Substitutions in a minibinder against a LytTR family regulator

A histidine projects from a helix of the target, a LytTR family two-component transcriptional regulator from Cytophagales, with several leucines beside it. The binder that covers this site has 63 residues. Every structure and outcome here is computed, and none has been measured.

Target sequence: MTIKCCIVDDEPLARSGIEGYLVKIPYLTHIGSFSSALDLLHELEELKPDLLFLDIQMPHLTGLDFVKSLKNPPKVIFTTAYDQYALEGFELDVVDYLMKPISFDRFLKATEKAKMLFQGSQDSFFVKTDKRMEKVRYEDILFLESMQNYVILQLKETRLITHTTLKSVVDSLPSSFVQIHKQYVINKNHVNALEGNQVIIKDSKLPVSRTYRDQALNAILDNR

Starting binder: MTIEEKIKFYKRFIKALEEGAKEFLLGEGDPSQAINLEFFSEEQKKTFLEGLYELKENLEKQL

Predicted structure:
Amino acid sequence: MTIKCCIVDDEPLARSGIEGYLVKIPYLTHIGSFSSALDLLHELEELKPDLLFLDIQMPHLTGLDFVKSLKNPPKVIFTTAYDQYALEGFELDVVDYLMKPISFDRFLKATEKAKMLFQGSQDSFFVKTDKRMEKVRYEDILFLESMQNYVILQLKETRLITHTTLKSVVDSLPSSFVQIHKQYVINKNHVNALEGNQVIIKDSKLPVSRTYRDQALNAILDNR
Amino acid sequence: MTIEEKIKFYKRFIKALEEGAKEFLLGEGDPSQAINLEFFSEEQKKTFLEGLYELKENLEKQL
Repeated sequence: MTIKCCIVDDEPLARSGIEGYLVKIPYLTHIGSFSSALDLLHELEELKPDLLFLDIQMPHLTGLDFVKSLKNPPKVIFTTAYDQYALEGFELDVVDYLMKPISFDRFLKATEKAKMLFQGSQDSFFVKTDKRMEKVRYEDILFLESMQNYVILQLKETRLITHTTLKSVVDSLPSSFVQIHKQYVINKNHVNALEGNQVIIKDSKLPVSRTYRDQALNAILDNR
Repeated sequence: MTIEEKIKFYKRFIKALEEGAKEFLLGEGDPSQAINLEFFSEEQKKTFLEGLYELKENLEKQL
């Protein structure tokens, strides 16, 4: 799963600071940086960002007024040097507020809130099979298998085959999906057991390659 | 967007504000994304015009 992000801030160092943080967070994709809300507006329809890191105080059009004036605003994490804007009853479409200077710890907490919102608002997606689109719930996927130019989605009762790459599909999936092999990605919520170098999901035994072993085991056992 | 396309966008926005439009469509002919101009005071609209002219003129210098 990847969330398309834009940064809007009139201070160059603030923009580059957030850009540096975004590089470290794999579920976020930086698609644009802008020095003002007016500058963003001409790109907004083409870029269609999911999330804005938006400075509240900017020349000509404040971040608050910008969001309030848009018909269909993206999700917003506000950034501010001042605390007087926090909690003014600005509601449901605001993910978080970040006080400048922004620590990475606070940035990560805010972006995890965004991740949760996008996952919680989307419990399914459409997969193109041969000539039709199939709606698939994430919770119904046991694992993915790469096979040449196709990805197989193994579900509880059936399987779906789509013409795409494993990377492309995984980039849009929740964090419960863990790669264990060059050819396999599992849903850790369906793991029944670990046995030797294999993950057991329902009736399937799937190999864990050496390259993925440490990270896969950490992710699967992360309920310590 | 090209420099010329950005200048065209700012010209459209300036025109909408100067003509007292109630809203400004971000994409021509696409009402799905718009700015409600009635939300803003006349003082705020003057500030927008200043910013839009500044952005437009800076881009025109690059041509």

That histidine is target H42, surrounded at the start by binder M1, K6, F9 and Y10. Binder F9, F13, L26 and I35 gather around target L41. A binder strand pairs with the backbone of target S69 and K71, and the following loop and second helix reach target L38, H60, L61, D65 and K68. Each trial makes substitutions in the template, meaning the best binder so far.

1. Does D30S+P31S leave predicted binding increased, decreased or unchanged? Essentially unchanged. Serine removes the negative charge that binder D30 holds near target E45, while binder S31, like the proline before it, has little to do with the target. Binder Q33 gains contact with target L70 and a hydrogen bond to the K71 backbone, but binder S32 loses its backbone bond to target N72. These changes in the loop may cancel, and the template stays.

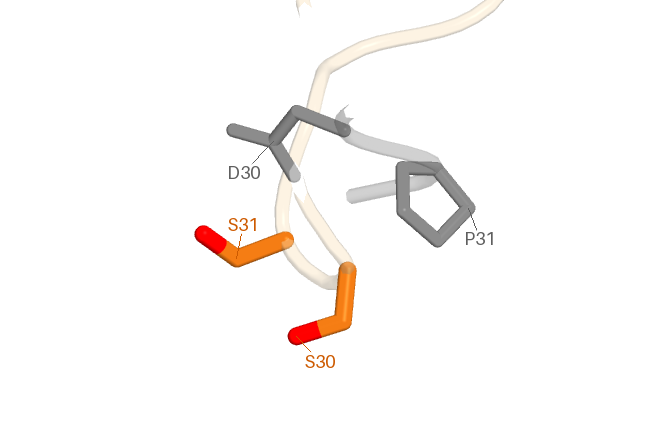
D30S+P31S, with the old binder laid onto the new pose, old side chains in gray and new in orange; target residues, blue elsewhere, are too distant to appear. Dashes in these pictures mark polar contacts in a single prediction; a bond that most other predictions lack is treated as absent in the text.

2. Is F13H+G27K harmful or helpful to the modelled complex? Very harmful, and it is dropped. In the template, F13 of the first helix rests on target L41, and loop residue G27 only grazes target E45. The variant cannot be placed reliably, so there are no new contacts to read. A polar histidine may sit poorly beside leucine, but this trial cannot separate the two substitutions.

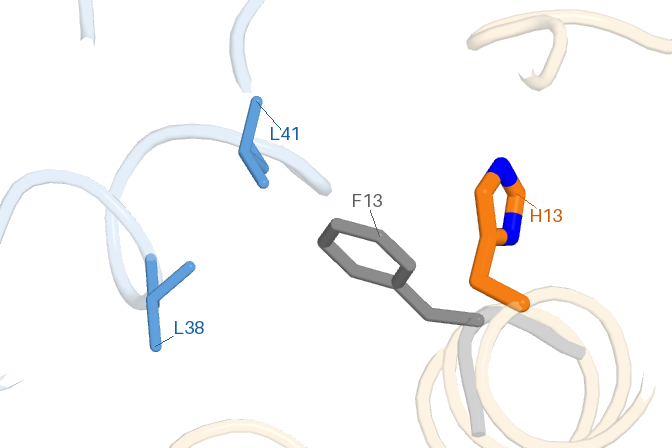
F13H beside target L38 and L41.

3. Is F40H a gain, a loss or a wash? A large predicted loss, so the template keeps F40. This loop phenylalanine lies against target L61, D65 and S69, and with histidine no dependable arrangement of the complex emerges. Both side chains are rings, which suggests that the surface around target L61 needs the larger, more hydrophobic one.

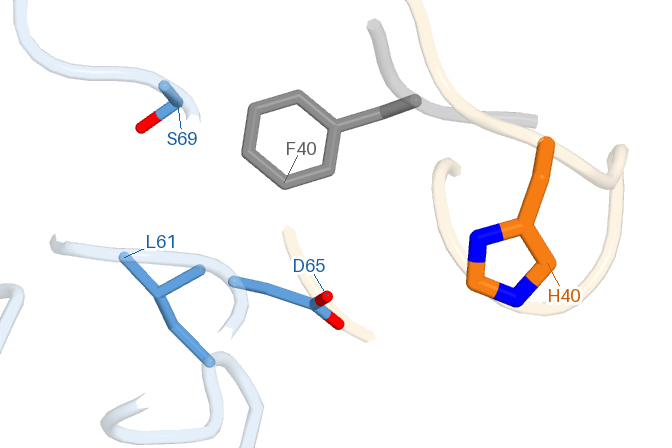
F40H laid onto the earlier pose, with target L61, D65 and S69.

4. Suppose A34F+L55I is introduced: what happens to binding? Predicted binding increases, and this variant becomes the template. Strand position 34 keeps its backbone hydrogen bond with target K71, and the new ring also leans on that lysine. In the second helix, I55 touches target L38 as leucine did. Binder Y10 and Q33 gain hydrogen bonds to the backbones of target L38 and K71, respectively. Either the added surface or the altered branching could be responsible.

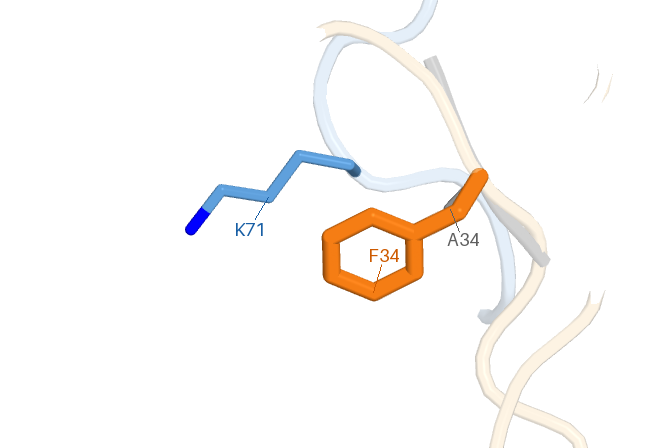
A34F next to target K71.

5. Does Q33W undermine what the template already does well? Yes, it weakens predicted binding and is set aside. The loop glutamine touches target L70 and N72 and hydrogen-bonds to the backbone of K71 and N72. Tryptophan lies against target L44 and P74 instead, and binder S32 loses its bond to N72. Binder G27 and G29 gain backbone bonds to target E45, and binder D30 no longer sits near that like charge, but this apparently cannot replace the glutamine's polar anchoring.

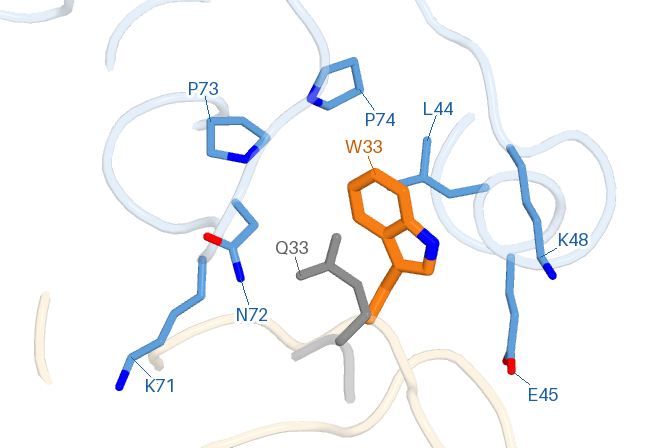
Q33W among target L44, E45, K71, N72 and P74.

6. What is the expected effect of K6R on binding? No appreciable effect, so K6 stays. Lysine in the first helix already touches target H42. Arginine preserves that contact, adds a hydrogen bond to the histidine and forms a salt bridge with target D39. Such polar pairings may barely repay the cost of shedding water and fixing a flexible side chain in place.

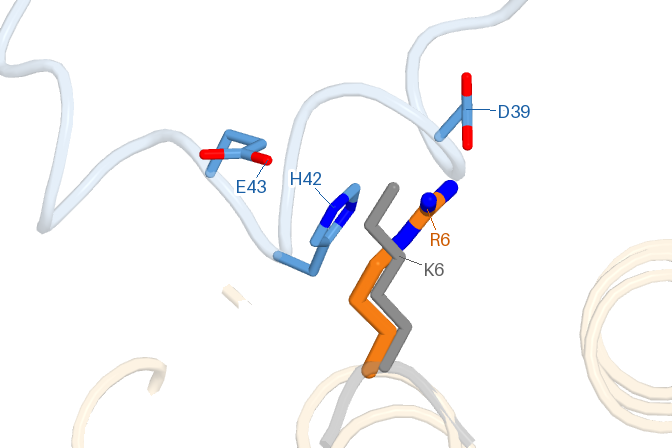
K6R with target D39, H42 and E43.

7. Should predicted binding with G27K be classed as increased, decreased or unchanged? Increased, and K27 joins the template. Glycine only brushes target E45, and lysine makes no lasting contact in this model, so the contacts do not explain the gain. The result does point to F13H as the likelier cause of the loss in trial 2, although the template has since changed.

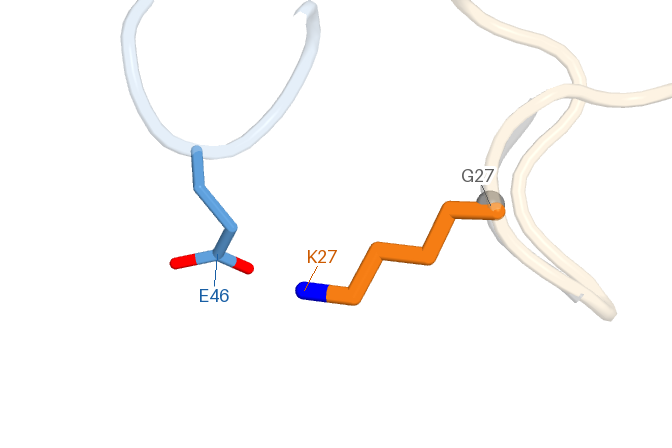
G27K near target E46.

8. Does F39I+F48L help or harm the complex? It is predicted to help, and both substitutions are carried forward. Loop position 39 gives up target D65 but keeps K68 and S69, while position 48 in the second helix gives up target H60 but keeps L61. Binder I35 now reaches target S69 and L70. Smaller hydrophobic side chains may let the strand settle closer, though neither substitution can be credited alone.

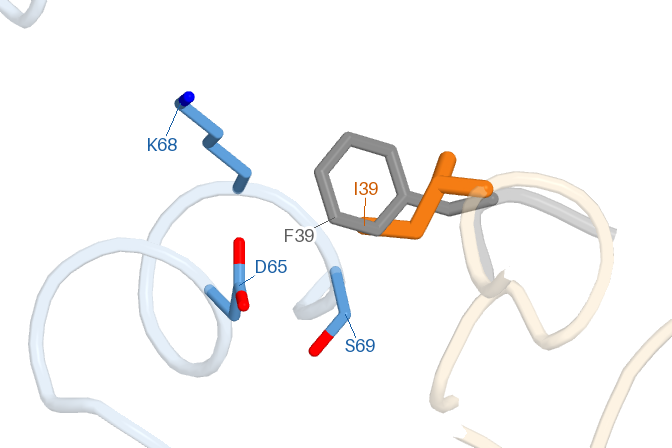
F39I beside target D65, K68 and S69.

9. A quick check on L52R: gain, loss or wash? A large loss in predicted binding, so L52 remains. This leucine in the second helix meets target L38 in a simple hydrophobic pairing. The arginine variant finds no convincing position on the target, plausibly because a long, charged side chain is costly to bury against leucine.

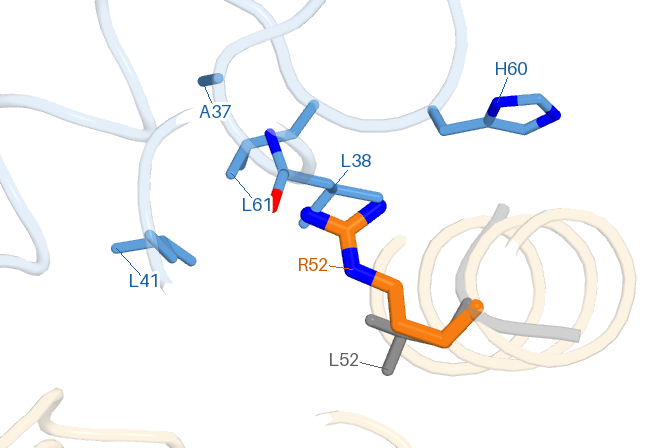
L52R laid onto the earlier pose, among target A37, L38, L41, H60 and L61.

10. What happens to binding if F34S is introduced? Predicted binding stays put, as does the template. Serine loses the ring's contact with target K71, and binder I35 slips away from target S69, but the backbone hydrogen bond with K71 survives. Position 34 therefore seems to work mainly through its backbone, which cautions against crediting the phenylalanine for trial 4.

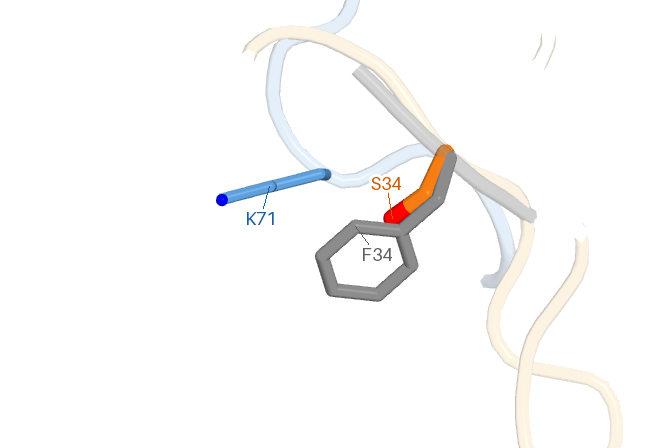
F34S next to target K71.

11. Does F34Y+T47N undermine the template's hold on the target? No, it is predicted to keep pace, though it is not adopted. Tyrosine retains both the packing and the backbone bond at target K71. In the second helix, N47 exchanges threonine's packing against target H60 for a backbone hydrogen bond. Binder E54 also bonds to that histidine, while binder P31 loses its backbone bond to target K71. The trade appears even.

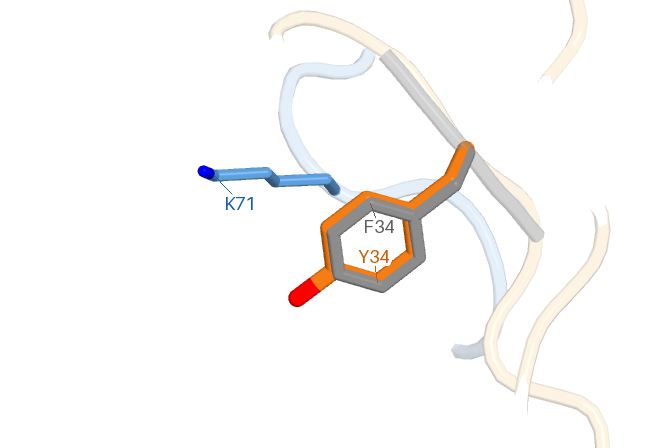
F34Y alongside target K71.

12. In short, what is G51Y+E54N expected to do to binding? It is expected to diminish binding greatly, and the template stands. In the second helix, G51 only skims target L38 and H60, whereas tyrosine presses on both, and binder L48 also reaches target L38. Asparagine loses the faint contact of binder E54 with target H60. A bulky ring may crowd a helix that glycine lets lie close, but the change at 54 could contribute too.

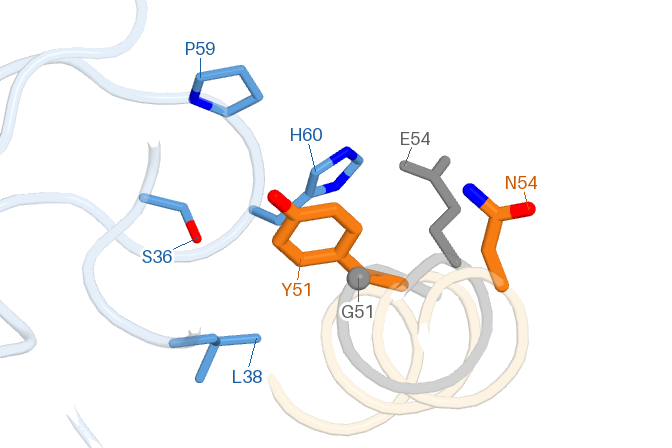
G51Y+E54N with target S36, L38, P59 and H60.

13. Is computed binding increased, decreased or unchanged by F9I+F40S? Sharply decreased, and neither substitution is kept. Binder F9 covers target L41 and H42, and binder F40 covers target L61 and S69. Without these rings, the model yields no trustworthy complex. A polar residue at 40 is a reasonable suspect after trial 3, while the share due to F9I is unknown.

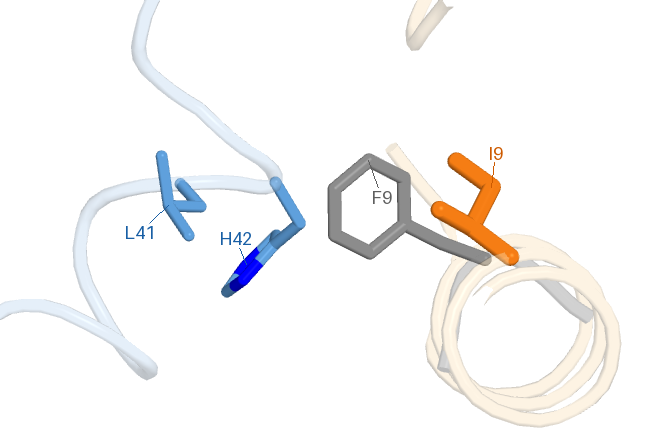
F9I laid onto the earlier pose, with target L41 and H42.

14. Is F34L+L48W helpful or harmful to the complex? Very harmful in the prediction, so it is discarded. Binder L34 maintains the contacts with target K71, and binder W48 still touches target L61. However, binder F40 shifts from target L61 to D65, binder I35 loses target L70, and binder I39 loses target S69. Binder Y10 gains a bond to the target D39 backbone. Since position 34 tolerates varied side chains, the likelier explanation is that tryptophan displaces its neighbours.

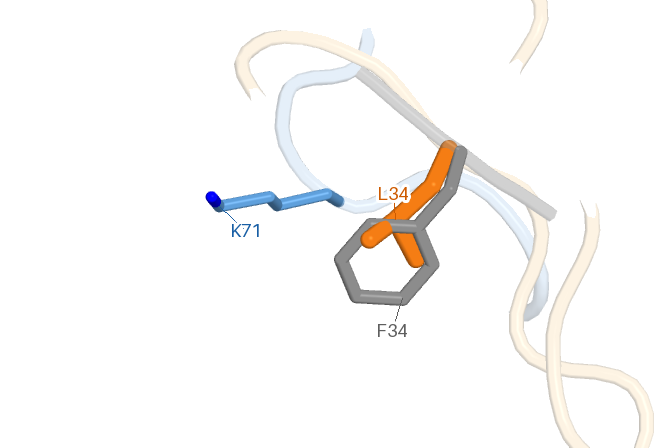
F34L beside target K71.

15. Does F13T come out as a gain, a loss or a wash? A predicted wash, and the template retains F13. Threonine gives up the ring's contact with target L41, and binder L26 also leaves that leucine, while binder Y10 gains a hydrogen bond to the target D39 backbone. The ring appears dispensable here, so any harm from F13H in trial 2 probably reflects histidine itself or its context.

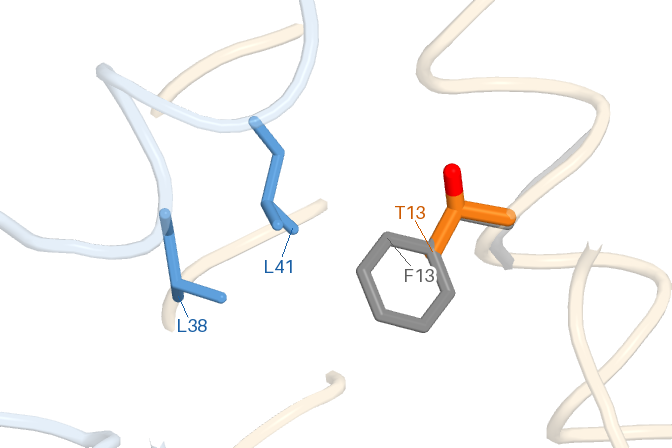
F13T near target L38 and L41.

16. With F34S+I39V in place, what happens to binding? Modelled binding holds level, and the template is unchanged. Serine again keeps the backbone bond with target K71 without the packing. Valine, one carbon shorter than isoleucine, lets go of target K68 but stays against S69. Packing against these two target lysines seems to add little.

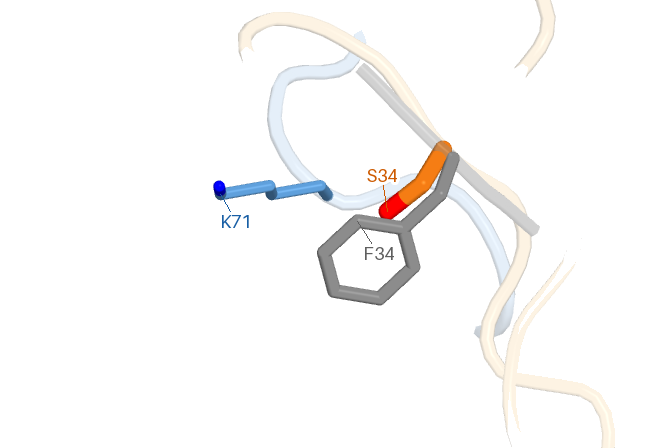
F34S with target K71.

17. Does F9P+K27M undermine the template's interface? Yes, predicted binding falls, and the pair is not kept. Binder P9 still touches target H42 but loses the phenylalanine's contact with L41. Methionine lies against target E45, as K27 does in the current template, and binder D30 is no longer close to that glutamate. Proline may both uncover the leucine and disturb the first helix, although losing the lysine favored in trial 7 could also matter.

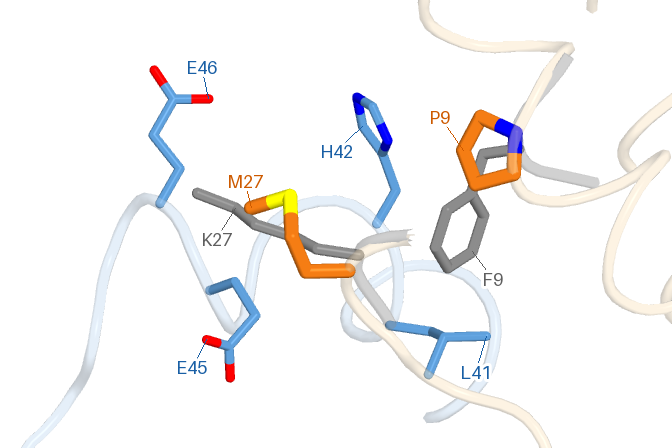
F9P+K27M with target L41, H42, E45 and E46.

18. What effect on binding is expected from L26Y+Q33H? A steep decline, so the template stays. In the loop, Y26 keeps leucine's contacts with target L41 and L44 but loses E45. Binder H33 touches and hydrogen-bonds to target E45, abandoning the glutamine's hold on target L70, K71 and N72, and binder P31 and S32 lose their backbone bonds there. Binder K27 gains a salt bridge with target E45, and binder L48 reaches target L38. As in trial 5, the lost anchoring is a plausible cause, though L26Y may share the blame.

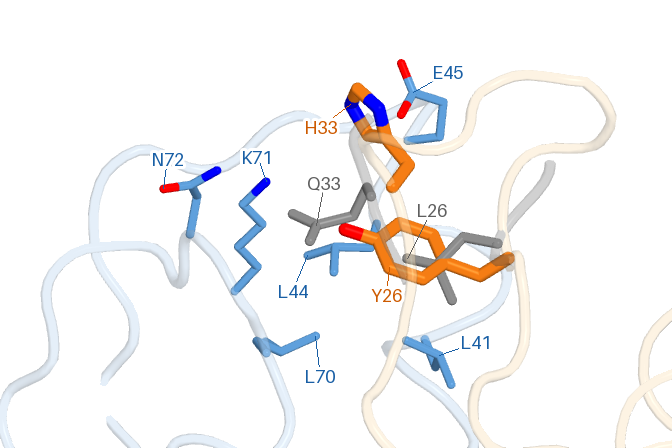
L26Y+Q33H among target L41, L44, E45, L70, K71 and N72.

The best design overall is the template from trial 8, which carries G27K+A34F+F39I+F48L+L55I. It is predicted to bind far better than the starting binder, and its interface is modelled with confidence.

Final binder: MTIEEKIKFYKRFIKALEEGAKEFLLKEGDPSQFINLEIFSEEQKKTLLEGLYEIKENLEKQL

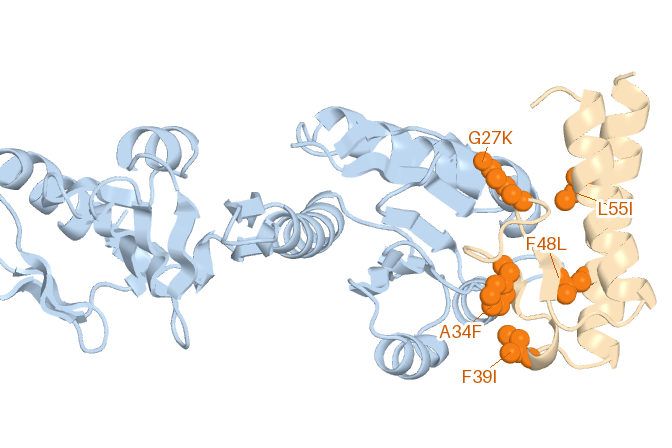
The whole final complex, with the target pale blue, the binder pale orange and side chains that differ from the start as orange spheres.

Against this target, the predictions favor hydrophobic cover for its leucines combined with hydrogen bonds to its backbone. The cover comes from binder F40 and L48 on target L61, binder L52 and I55 on target L38, and binder F9, L26 and I35 on target L41, with binder F9 and Y10 also against target H42. Single substitutions most clearly support phenylalanine at 40, leucine at 52 and glutamine at 33. That glutamine, together with the binder backbone at 34 and 36, holds the target stretch from S69 to N72.

The predictions also favor lysine at binder position 27 and, as a pair, modest aliphatic side chains at 39 and 48. Position 34 accepts small or aromatic residues, 6 accepts arginine and 13 accepts threonine. They disfavor polar residues at 40, arginine at 52 and rings at 33. With less certainty, because these come in pairs, they disfavor proline at 9, histidine at 13, tryptophan at 48 and tyrosine at 51. Added contacts alone do not ensure stronger predicted binding, especially when they displace the packing and backbone bonds already there.